Scientist: The target is a transposase IS200-like domain-containing protein from Acidobacteriota: MSIRVYSEINLHITWHTKDSLPFINAELRPKLYAFVKNKIVETDGVFFHGIGGIETHVHIAVSVRPSLHLDEWIGQLKGSSSYAMGKRLQWQHGYGVVSFGTRDLPWVLDYIKNQEEHHKRGLIHERLERIGE

The starting binder is an antibody Fv, numbered sequentially along each chain: VH: EVQLLESGGGLVQPGGSLRLSCAASGFKFSYYFMDWVRQAPGKGLEWVSGINDDDTIKVYADSVKGRFTISRDNSKNTLYLQMNSLRAEDTAVYYCTRDSFGDPYERPVWGQGTTVTVSS VL: DIQMTQSPSSLSASVGDRVTITCQASQDVISEFNWYQQKPGKAPKLLIYDASHLQTGVPSRFSGSGSGTDFTFTISSLQPEDIATYYCQQDDGYKETFGGGTKVEIK

This is the structural model for those sequences.
């Protein structure tokens, strides 16, 4: 059941905890990241590249097929992760999503992996941290 | 087009059992958390039970824990509430609700309710 | 478990009056905090979500504010169609809690 479609769609996705409260502490973070990764891996039409963040937000890099209902999928991912973490972890409404070229994947992953350092030193990338206007 | 339709209410004696159903349509049921909320005659709203998207987490108000069981069948787009050992204070209108969660299109949705009367 | 104390339990006011309803939580509310309107024989209708955001289609005379433990719902100019019972609602982890309700009537 294939359609003749070539696609190369790489997305960086970010969202924050409600009111940027530091809910994603050292104990919760590995549980949250494992849950989110597993949900993404289970999703048809999404390929997982990486997840990172700090106590107040997450960053995710994926490749997606054009048939993915992106807004609905992000909503379910946020909601399912909140519920799995006991619903005390609440997300802020909204998210940021930007595309990037495949040649940029290594530095996007490095940025995601080193989030703690980037935020401590003020070395943030505005495009990847943007959620709304 | 989002609709929740409860059924299965009725008159039952104390100690009896009922099973409520909630038929969902107009949305991807398997994505959403669901709840039961009840309202006794002339009283306020009381949350009864909640369930996550894949039926792995179920939670209950203390007043019904051990007597009520929430479940769902995502292949039939249906939410259930099994009520056992019913008491007079369980008399209420029972609402099926689609829970809100953090991001777009997360408005809670309410059904019209089904009436349960527990009386000798 | 978070307990919600909603005040007053009832009120009577004239058309055009400003109406204020409060809810106090026993602990900080981190989860979403909502206000509902319920008319007799009907399911509750969401008016305000996340403490202060007006639901689509709800008149601008309705508003909400607050955070932490103290939340306020206001009708800036009461109209005859606003006769209803109003409820606050919050989550606490997996559990949800409603306030006791406020019955609003016209004098």
């Amino acid at each position: 059941m294939s359609i003749r479609v070539y696609s190369e769609i790489n997305l960086h996705i970010t969202w924050h905890t409600k009111d940027s409260l530091p809910f994603i502490n050292a104990e919760l973070r590995p549980k949250l990241y494992a849950f989110v990764k597993n949900k993404i891996v289970e999703t048809d039409g999404v390929f997982f590249h990486g997840i990172g963040g700090i106590e107040t937000h997450v960053h995710i890099a994926v490749s997606v097929r054009p048939s993915l209902h992106l807004d609905e999928w992000i909503g379910q991912l946020k909601g399912s992760s909140s519920y799995a973490m006991g619903k005390r972890l609440q997300w802020q409404h909204g998210y940021g999503v930007v595309s990037f070229g495949t040649r940029d994947l290594p530095w996007v992953l490095d940025y995601i992996k080193n989030q703690e350092e980037h935020h401590k030193r003020g070395l943030i990338h505005e495009r990847l941290e943007r959620i709304g206007e | 087009e989002v609709q929740l339709l409860e059924s299965g209410g009725g008159l039952v004696q104390p100690g009896g059992s009922l099973r409520l159903s909630c038929a969902a349509s107009g949305f991807k049921f398997s994505y959403y958390f669901m709840d039961w909320v009840r309202q006794a005659p002339g009283k306020g709203l009381e949350w009864v039970s909640g369930i996550n998207d894949d039926d792995t987490i179920k939670v209950y108000a203390d007043s019904v824990k051990g007597r009520f069981t929430i479940s769902r069948d995502n292949s039939k787009n249906t939410l259930y509430l099994q009520m056992n050992s019913l008491r007079a204070e369980d008399t209420a209108v029972y609402y099926c609700t689609r829970d809100s969660f953090g991001d777009p299109y997360e408005r809670p949705v309410w059904g019209q309710g089904t009436t349960v009367t527990v009386s000798s | 478990d978070i307990q919600m104390t909603q005040s007053p339990s009832s009120l009577s006011a004239s058309v055009g009056d400003r109406v204020t309803i409060t809810c106090q939580a026993s602990q900080d509310v981190i989860s979403e905090f909502n206000w509902y309107q319920q008319k007799p024989g009907k399911a509750p209708k969401l008016l305000i979500y996340d403490a202060s955001h007006l639901q689509t289609g709800v008149p601008s005379r309705f508003s909400g504010s607050g955070s932490g433990t103290d939340f306020t719902f206001t009708i800036s100019s009461l109209q005859p169609e606003d006769i209803a019972t109003y409820y606050c609602q919050q989550d606490d982890g997996y559990k949800e809690t409603f306030g006791g309700g406020t019955k609003v009537e016209i004098k």

Where does it sit?

Colleague: Its heavy chain covers the target helix running through E72, G79 and Y83, while its light chain meets the target's basic loop residues K18, K87 and R88. All structures and binding effects here are computed, and would need experiments to confirm them.

Scientist: Heavy D99 forms a salt bridge with target K87. Light Y94 lies against Y83, G86 and K87, hydrogen-bonding to Y83's backbone. With heavy D99V + light Y94F, would the binder hold more firmly?

Colleague: No, far less firmly, by prediction. No reliable pose emerges. The changes remove a charge and a hydrogen-bonding hydroxyl, and either loss could be responsible.

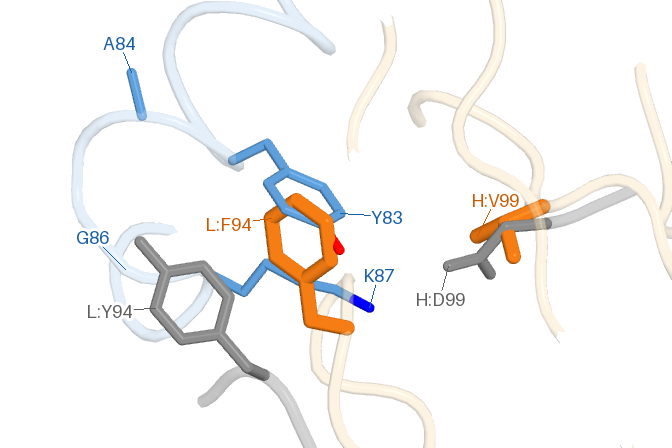
Heavy D99V + light Y94F overlaid on the earlier pose, with old side chains gray, new ones orange, and target Y83, G86 and K87 blue. The close-ups each come from a single predicted structure, whose polar contacts are dashed; the text counts only contacts that most of the models share.

Scientist: Light G93 only grazes target G86, K87 and R88. Would light G93D bind less well than the reference, our best design so far?

Colleague: Yes, much less well in the model, with no dependable placement. Despite the target's positive charges, another acid beside light D91 and D92 may bring repulsion or be costly to bury.

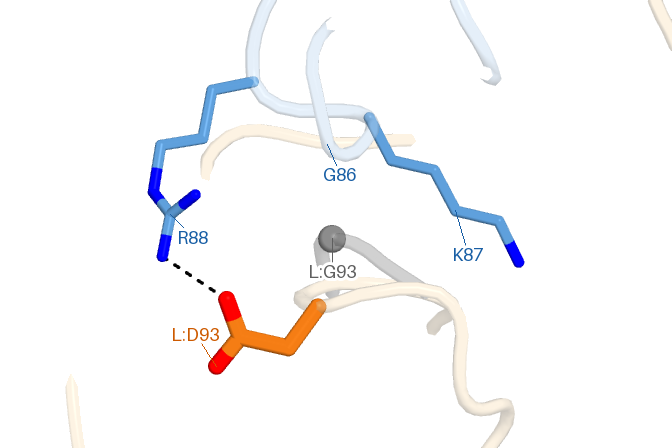
Light G93D beside target G86, K87 and R88.

Scientist: Heavy F101 rests on target G75 and G79, and light D92 pairs with R88's charge. Suppose we swap in heavy F101Y + light D92N. An upgrade?

Colleague: No, a predicted wash. The pose shifts: heavy Y101 hydrogen-bonds to target S82 and Q90, while light N92 gives up the salt bridge. Gains and losses, here and elsewhere, may cancel.

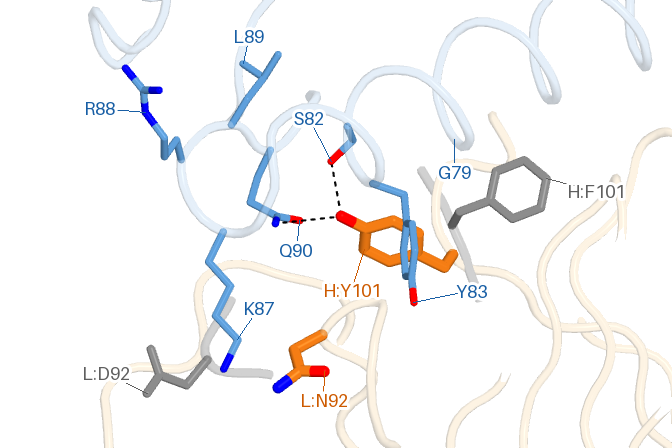
Heavy F101Y + light D92N with target G79, S82, R88 and Q90.

Scientist: Light E32 hardly reaches target K18 and H93, and light G93 still skims the R88 loop. Should light E32N + G93T be avoided?

Colleague: No, it boosts predicted binding and becomes the reference. Light N32 makes little contact, but T93 leans on target R88, which gains hydrogen bonds involving backbone atoms with light D28 and D92. That loop may be better seated, though neither change can take sole credit.

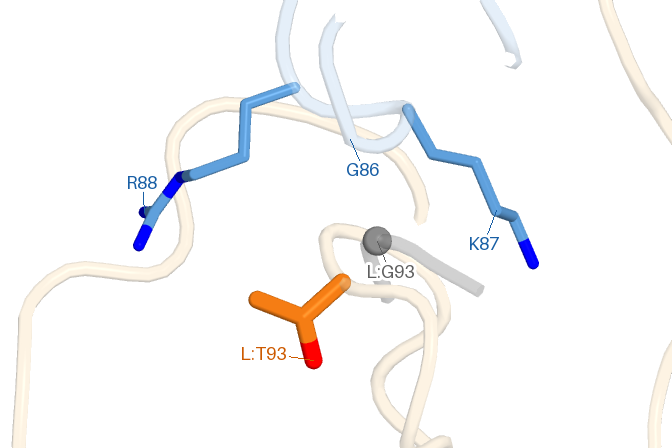
Light G93T beside target G86, K87 and R88.

Scientist: Light D92 now meets target R88 through packing, a salt bridge and a backbone hydrogen bond. Would light D92A hold more firmly?

Colleague: No, the computed hold is far weaker and the pose uncertain. Asparagine was tolerated in an earlier pair, so charge may not be everything; alanine also sacrifices size and polarity.

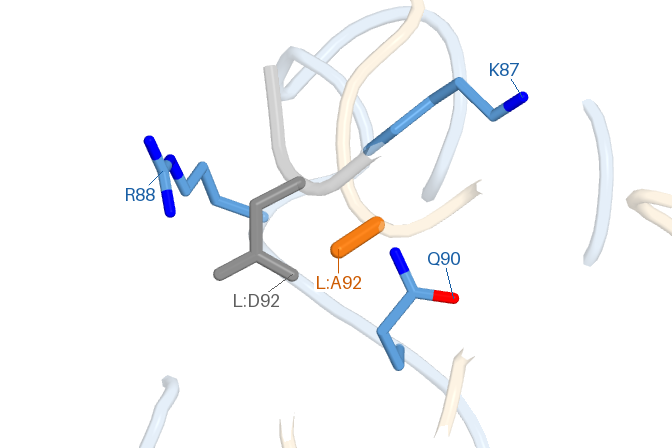
Light D92A with target K87, R88 and Q90.

Scientist: Heavy N52 sits against target Y83. Would heavy N52Y bind less well than the reference?

Colleague: Yes, predicted binding falls sharply, leaving no trustworthy pose. There is probably too little room for another ring beside Y83.

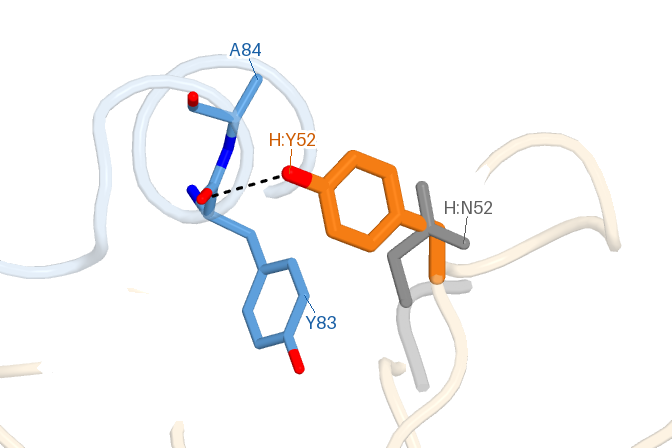
Heavy N52Y near target Y83 and A84.

Scientist: Heavy F101 covers target G79. Would heavy F101N be an upgrade?

Colleague: No, more of a wash in the model. Asparagine scarcely reaches G79, while light S31 and N32 pick up contacts with target Q90. The ring seems dispensable in this setting.

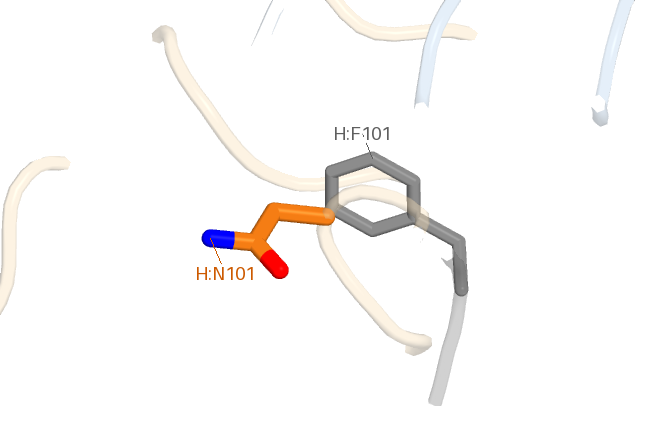
Heavy F101N, with the old binder overlaid on the new pose and no target residue close enough to draw.

Scientist: Heavy D54 has a salt bridge to target K39, and light T93 touches R88. Should heavy D54W + light T93E be avoided?

Colleague: Yes, expected binding drops steeply, with no clear pose. Trading a salt bridge for bulk could hurt, as could placing an acid at light 93 again.

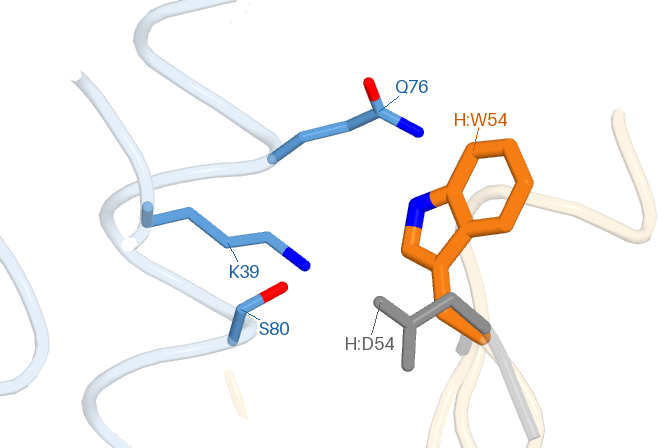
Heavy D54W overlaid on the earlier pose, near target K39, Q76 and S80.

Scientist: Back to heavy F101 on target G79 and light T93 on R88. Would heavy F101L + light T93I grip more firmly?

Colleague: No, about as firmly, by prediction. Leucine only brushes G79, isoleucine keeps the R88 contact, and heavy D53 gains a hydrogen bond to target Q76. Threonine's hydroxyl looks unnecessary.

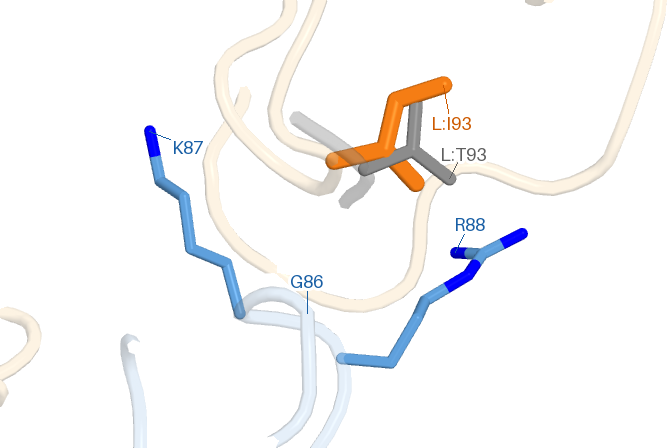
Light T93I beside target G86, K87 and R88.

Scientist: What about heavy N52Q, again at the contact with target Y83? Would it bind less well?

Colleague: Yes, less well in the model. Glutamine still touches Y83, so the contacts don't explain it. Since tyrosine also lost ground, I infer that the shorter side chain fits better.

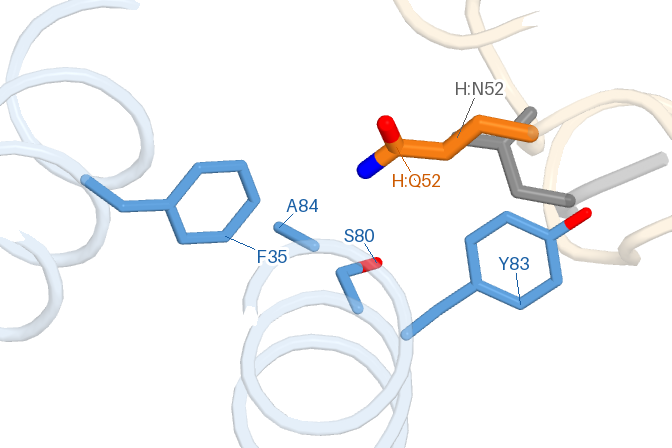
Heavy N52Q among target F35, S80, Y83 and A84.

Scientist: Heavy D54 pairs with target K39, and heavy G102 just brushes W91. Suppose we use heavy D54H + G102P. An upgrade?

Colleague: No, a large predicted downgrade, without a credible pose. Histidine removes the negative charge facing K39, and proline may distort the heavy CDR3 loop. Their effects can't be separated.

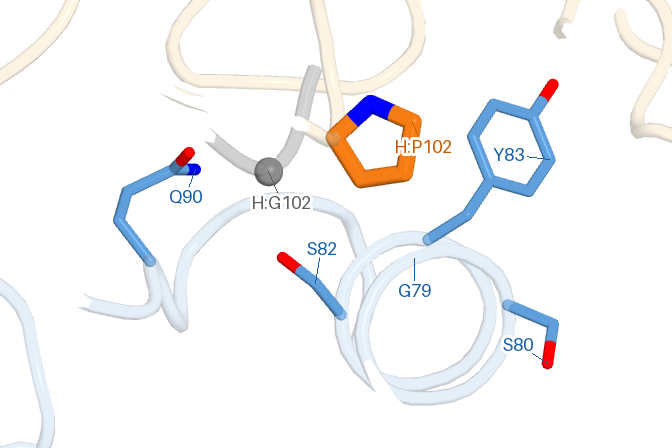
Heavy G102P near target G79, S82, Y83 and Q90.

Scientist: Light I30 rests against target F23, and light E96 forms a salt bridge with K87. Should light I30H + E96Y be avoided?

Colleague: Yes, computed binding drops heavily and the placement is unresolved. Losing the acid beside K87 is a plausible cause, though histidine may contribute.

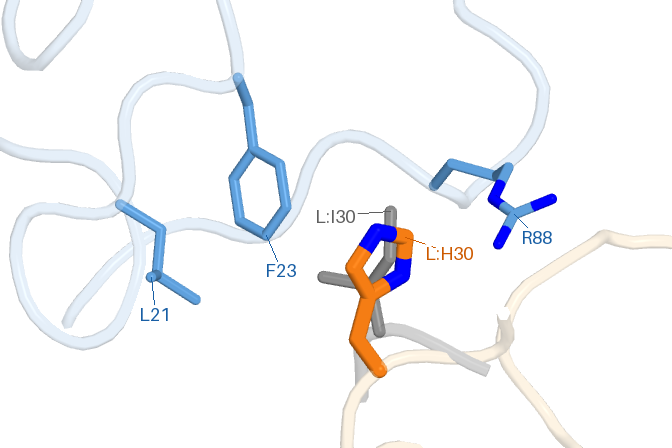
Light I30H overlaid on the earlier pose, near target L21, F23 and R88.

Scientist: Heavy Y31 lies across target E72 and Q76, with light I30 still on F23. Would heavy Y31S + light I30W hold more firmly?

Colleague: No, it is predicted to hold far less firmly, with no settled pose. Serine may leave the helix uncovered, or tryptophan may crowd its surroundings.

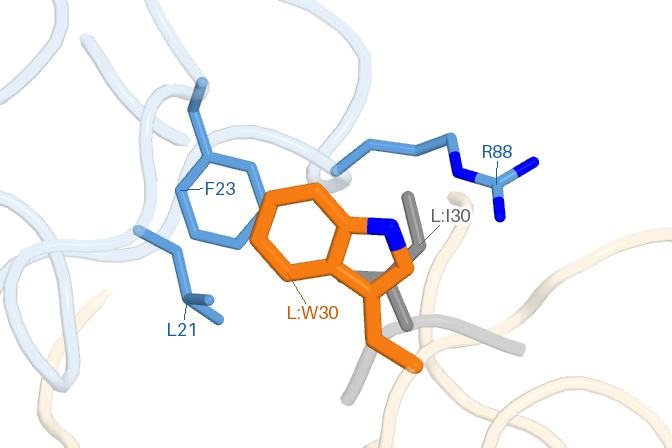
Light I30W overlaid on the earlier pose, near target L21, F23 and R88.

Scientist: Would light I30R alone, replacing that same contact with target F23, bind less well than the reference?

Colleague: No, it is expected to bind better, and it becomes the reference. Arginine lies along target R88 and hydrogen-bonds to the backbone of K87 and R88, which apparently outweighs the neighboring like charges. Heavy Y31, Y32 and D53 also gain helix contacts, although heavy K28 and D99 lose their salt bridges and heavy F33 leaves target G79.

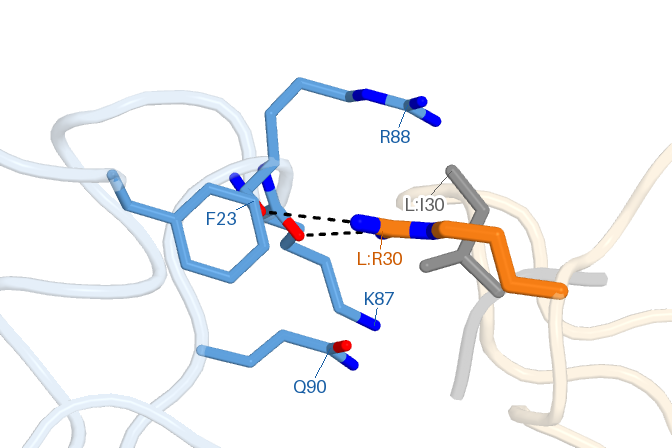
Light I30R, with the old binder overlaid on the new pose, near target F23, K87 and R88.

Scientist: Heavy Y31 now covers target E72, W73 and Q76, while heavy F101 covers G75, Q76 and G79. Would heavy Y31I + F101N be an upgrade?

Colleague: No, a severe downgrade in the model, with no reliable pose. Heavy F101N was neutral earlier, which casts suspicion on losing Y31, but the reference has changed since then.

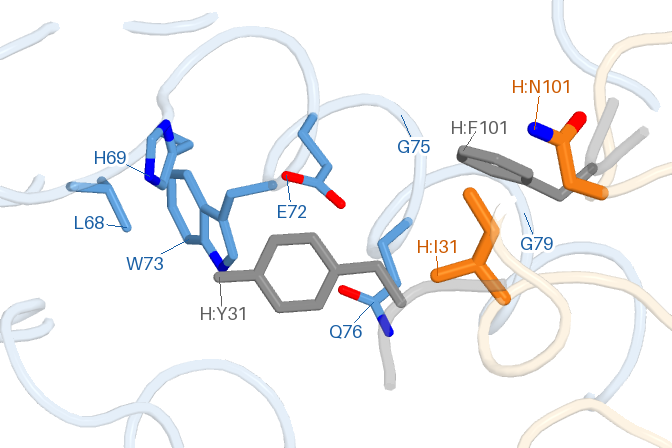
Heavy Y31I + F101N with target E72, W73, G75, Q76 and G79.

Scientist: Heavy F33 presses against target S80 and Y83. Should heavy F33L be avoided?

Colleague: No, it improves predicted binding and joins the reference. Leucine keeps the Y83 contact, light N32 gains a hydrogen bond to target K18, and heavy F101 leaves G75 and Q76. A smaller hydrophobic side chain may let both chains settle more comfortably.

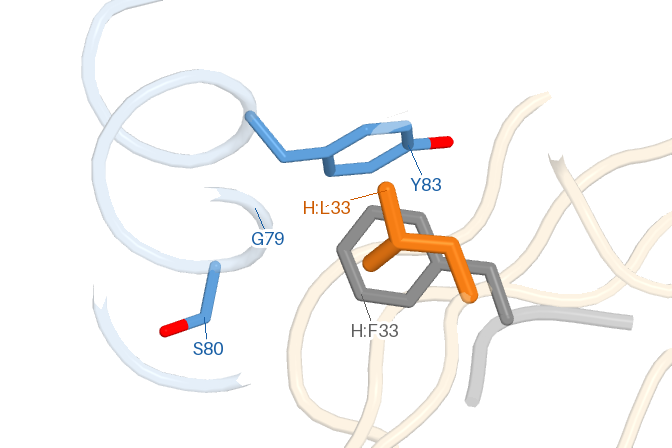
Heavy F33L beside target G79, S80 and Y83.

Scientist: Heavy F101 now touches target G79, S82 and K87. Would heavy F101Y hold more firmly?

Colleague: No, the computed hold is about the same, so phenylalanine stays. Tyrosine keeps only the K87 contact, again suggesting a tolerant position.

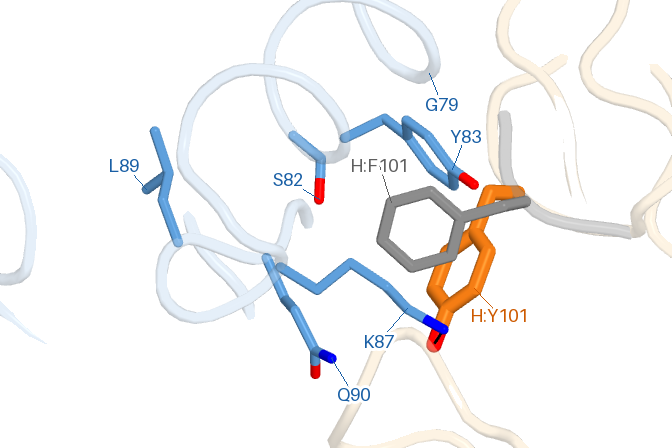
Heavy F101Y near target G79, S82, K87 and Q90.

Scientist: Which design comes out best overall?

Colleague: The one carrying heavy F33L and light I30R + E32N + G93T. It has a confidently modelled interface and is predicted to bind far better than the start: VH: EVQLLESGGGLVQPGGSLRLSCAASGFKFSYYLMDWVRQAPGKGLEWVSGINDDDTIKVYADSVKGRFTISRDNSKNTLYLQMNSLRAEDTAVYYCTRDSFGDPYERPVWGQGTTVTVSS VL: DIQMTQSPSSLSASVGDRVTITCQASQDVRSNFNWYQQKPGKAPKLLIYDASHLQTGVPSRFSGSGSGTDFTFTISSLQPEDIATYYCQQDDTYKETFGGGTKVEIK

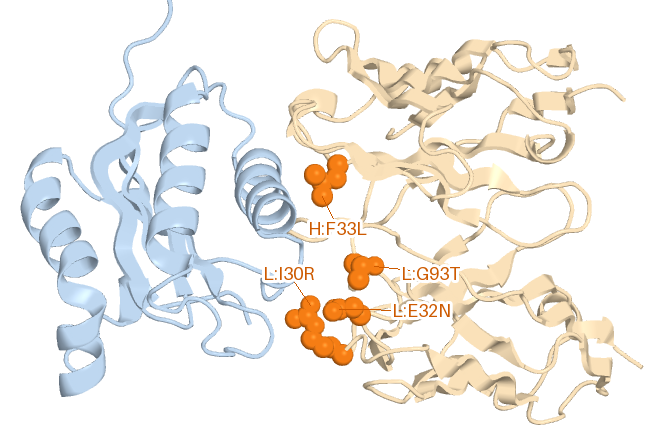
The whole final complex, with the target pale blue, the binder pale orange and side chains that differ from the start as orange spheres.

Scientist: So what does this target want from a binder?

Colleague: The predictions favor acids facing its basic residues: heavy D53 and D54 at K39, light D50 at K18, light E96 at K87 and light D92 at R88. They also favor hydrogen bonds to the target's backbone from light R30 and Y94, with an uncharged, branched residue at light 93 and a neutral amide at light 32.

Around target Y83, they favor compact heavy N52 and aliphatic heavy L33, alongside heavy I57. Heavy Y31 supplies a ring over target E72, W73 and Q76, while heavy 101 appears more forgiving.

They argue against enlarging heavy 52, cutting light 92 down to alanine or putting an acid at light 93. Replacing heavy Y31, D54 or D99, or light Y94 or E96, also looks risky, though that evidence comes only from paired changes.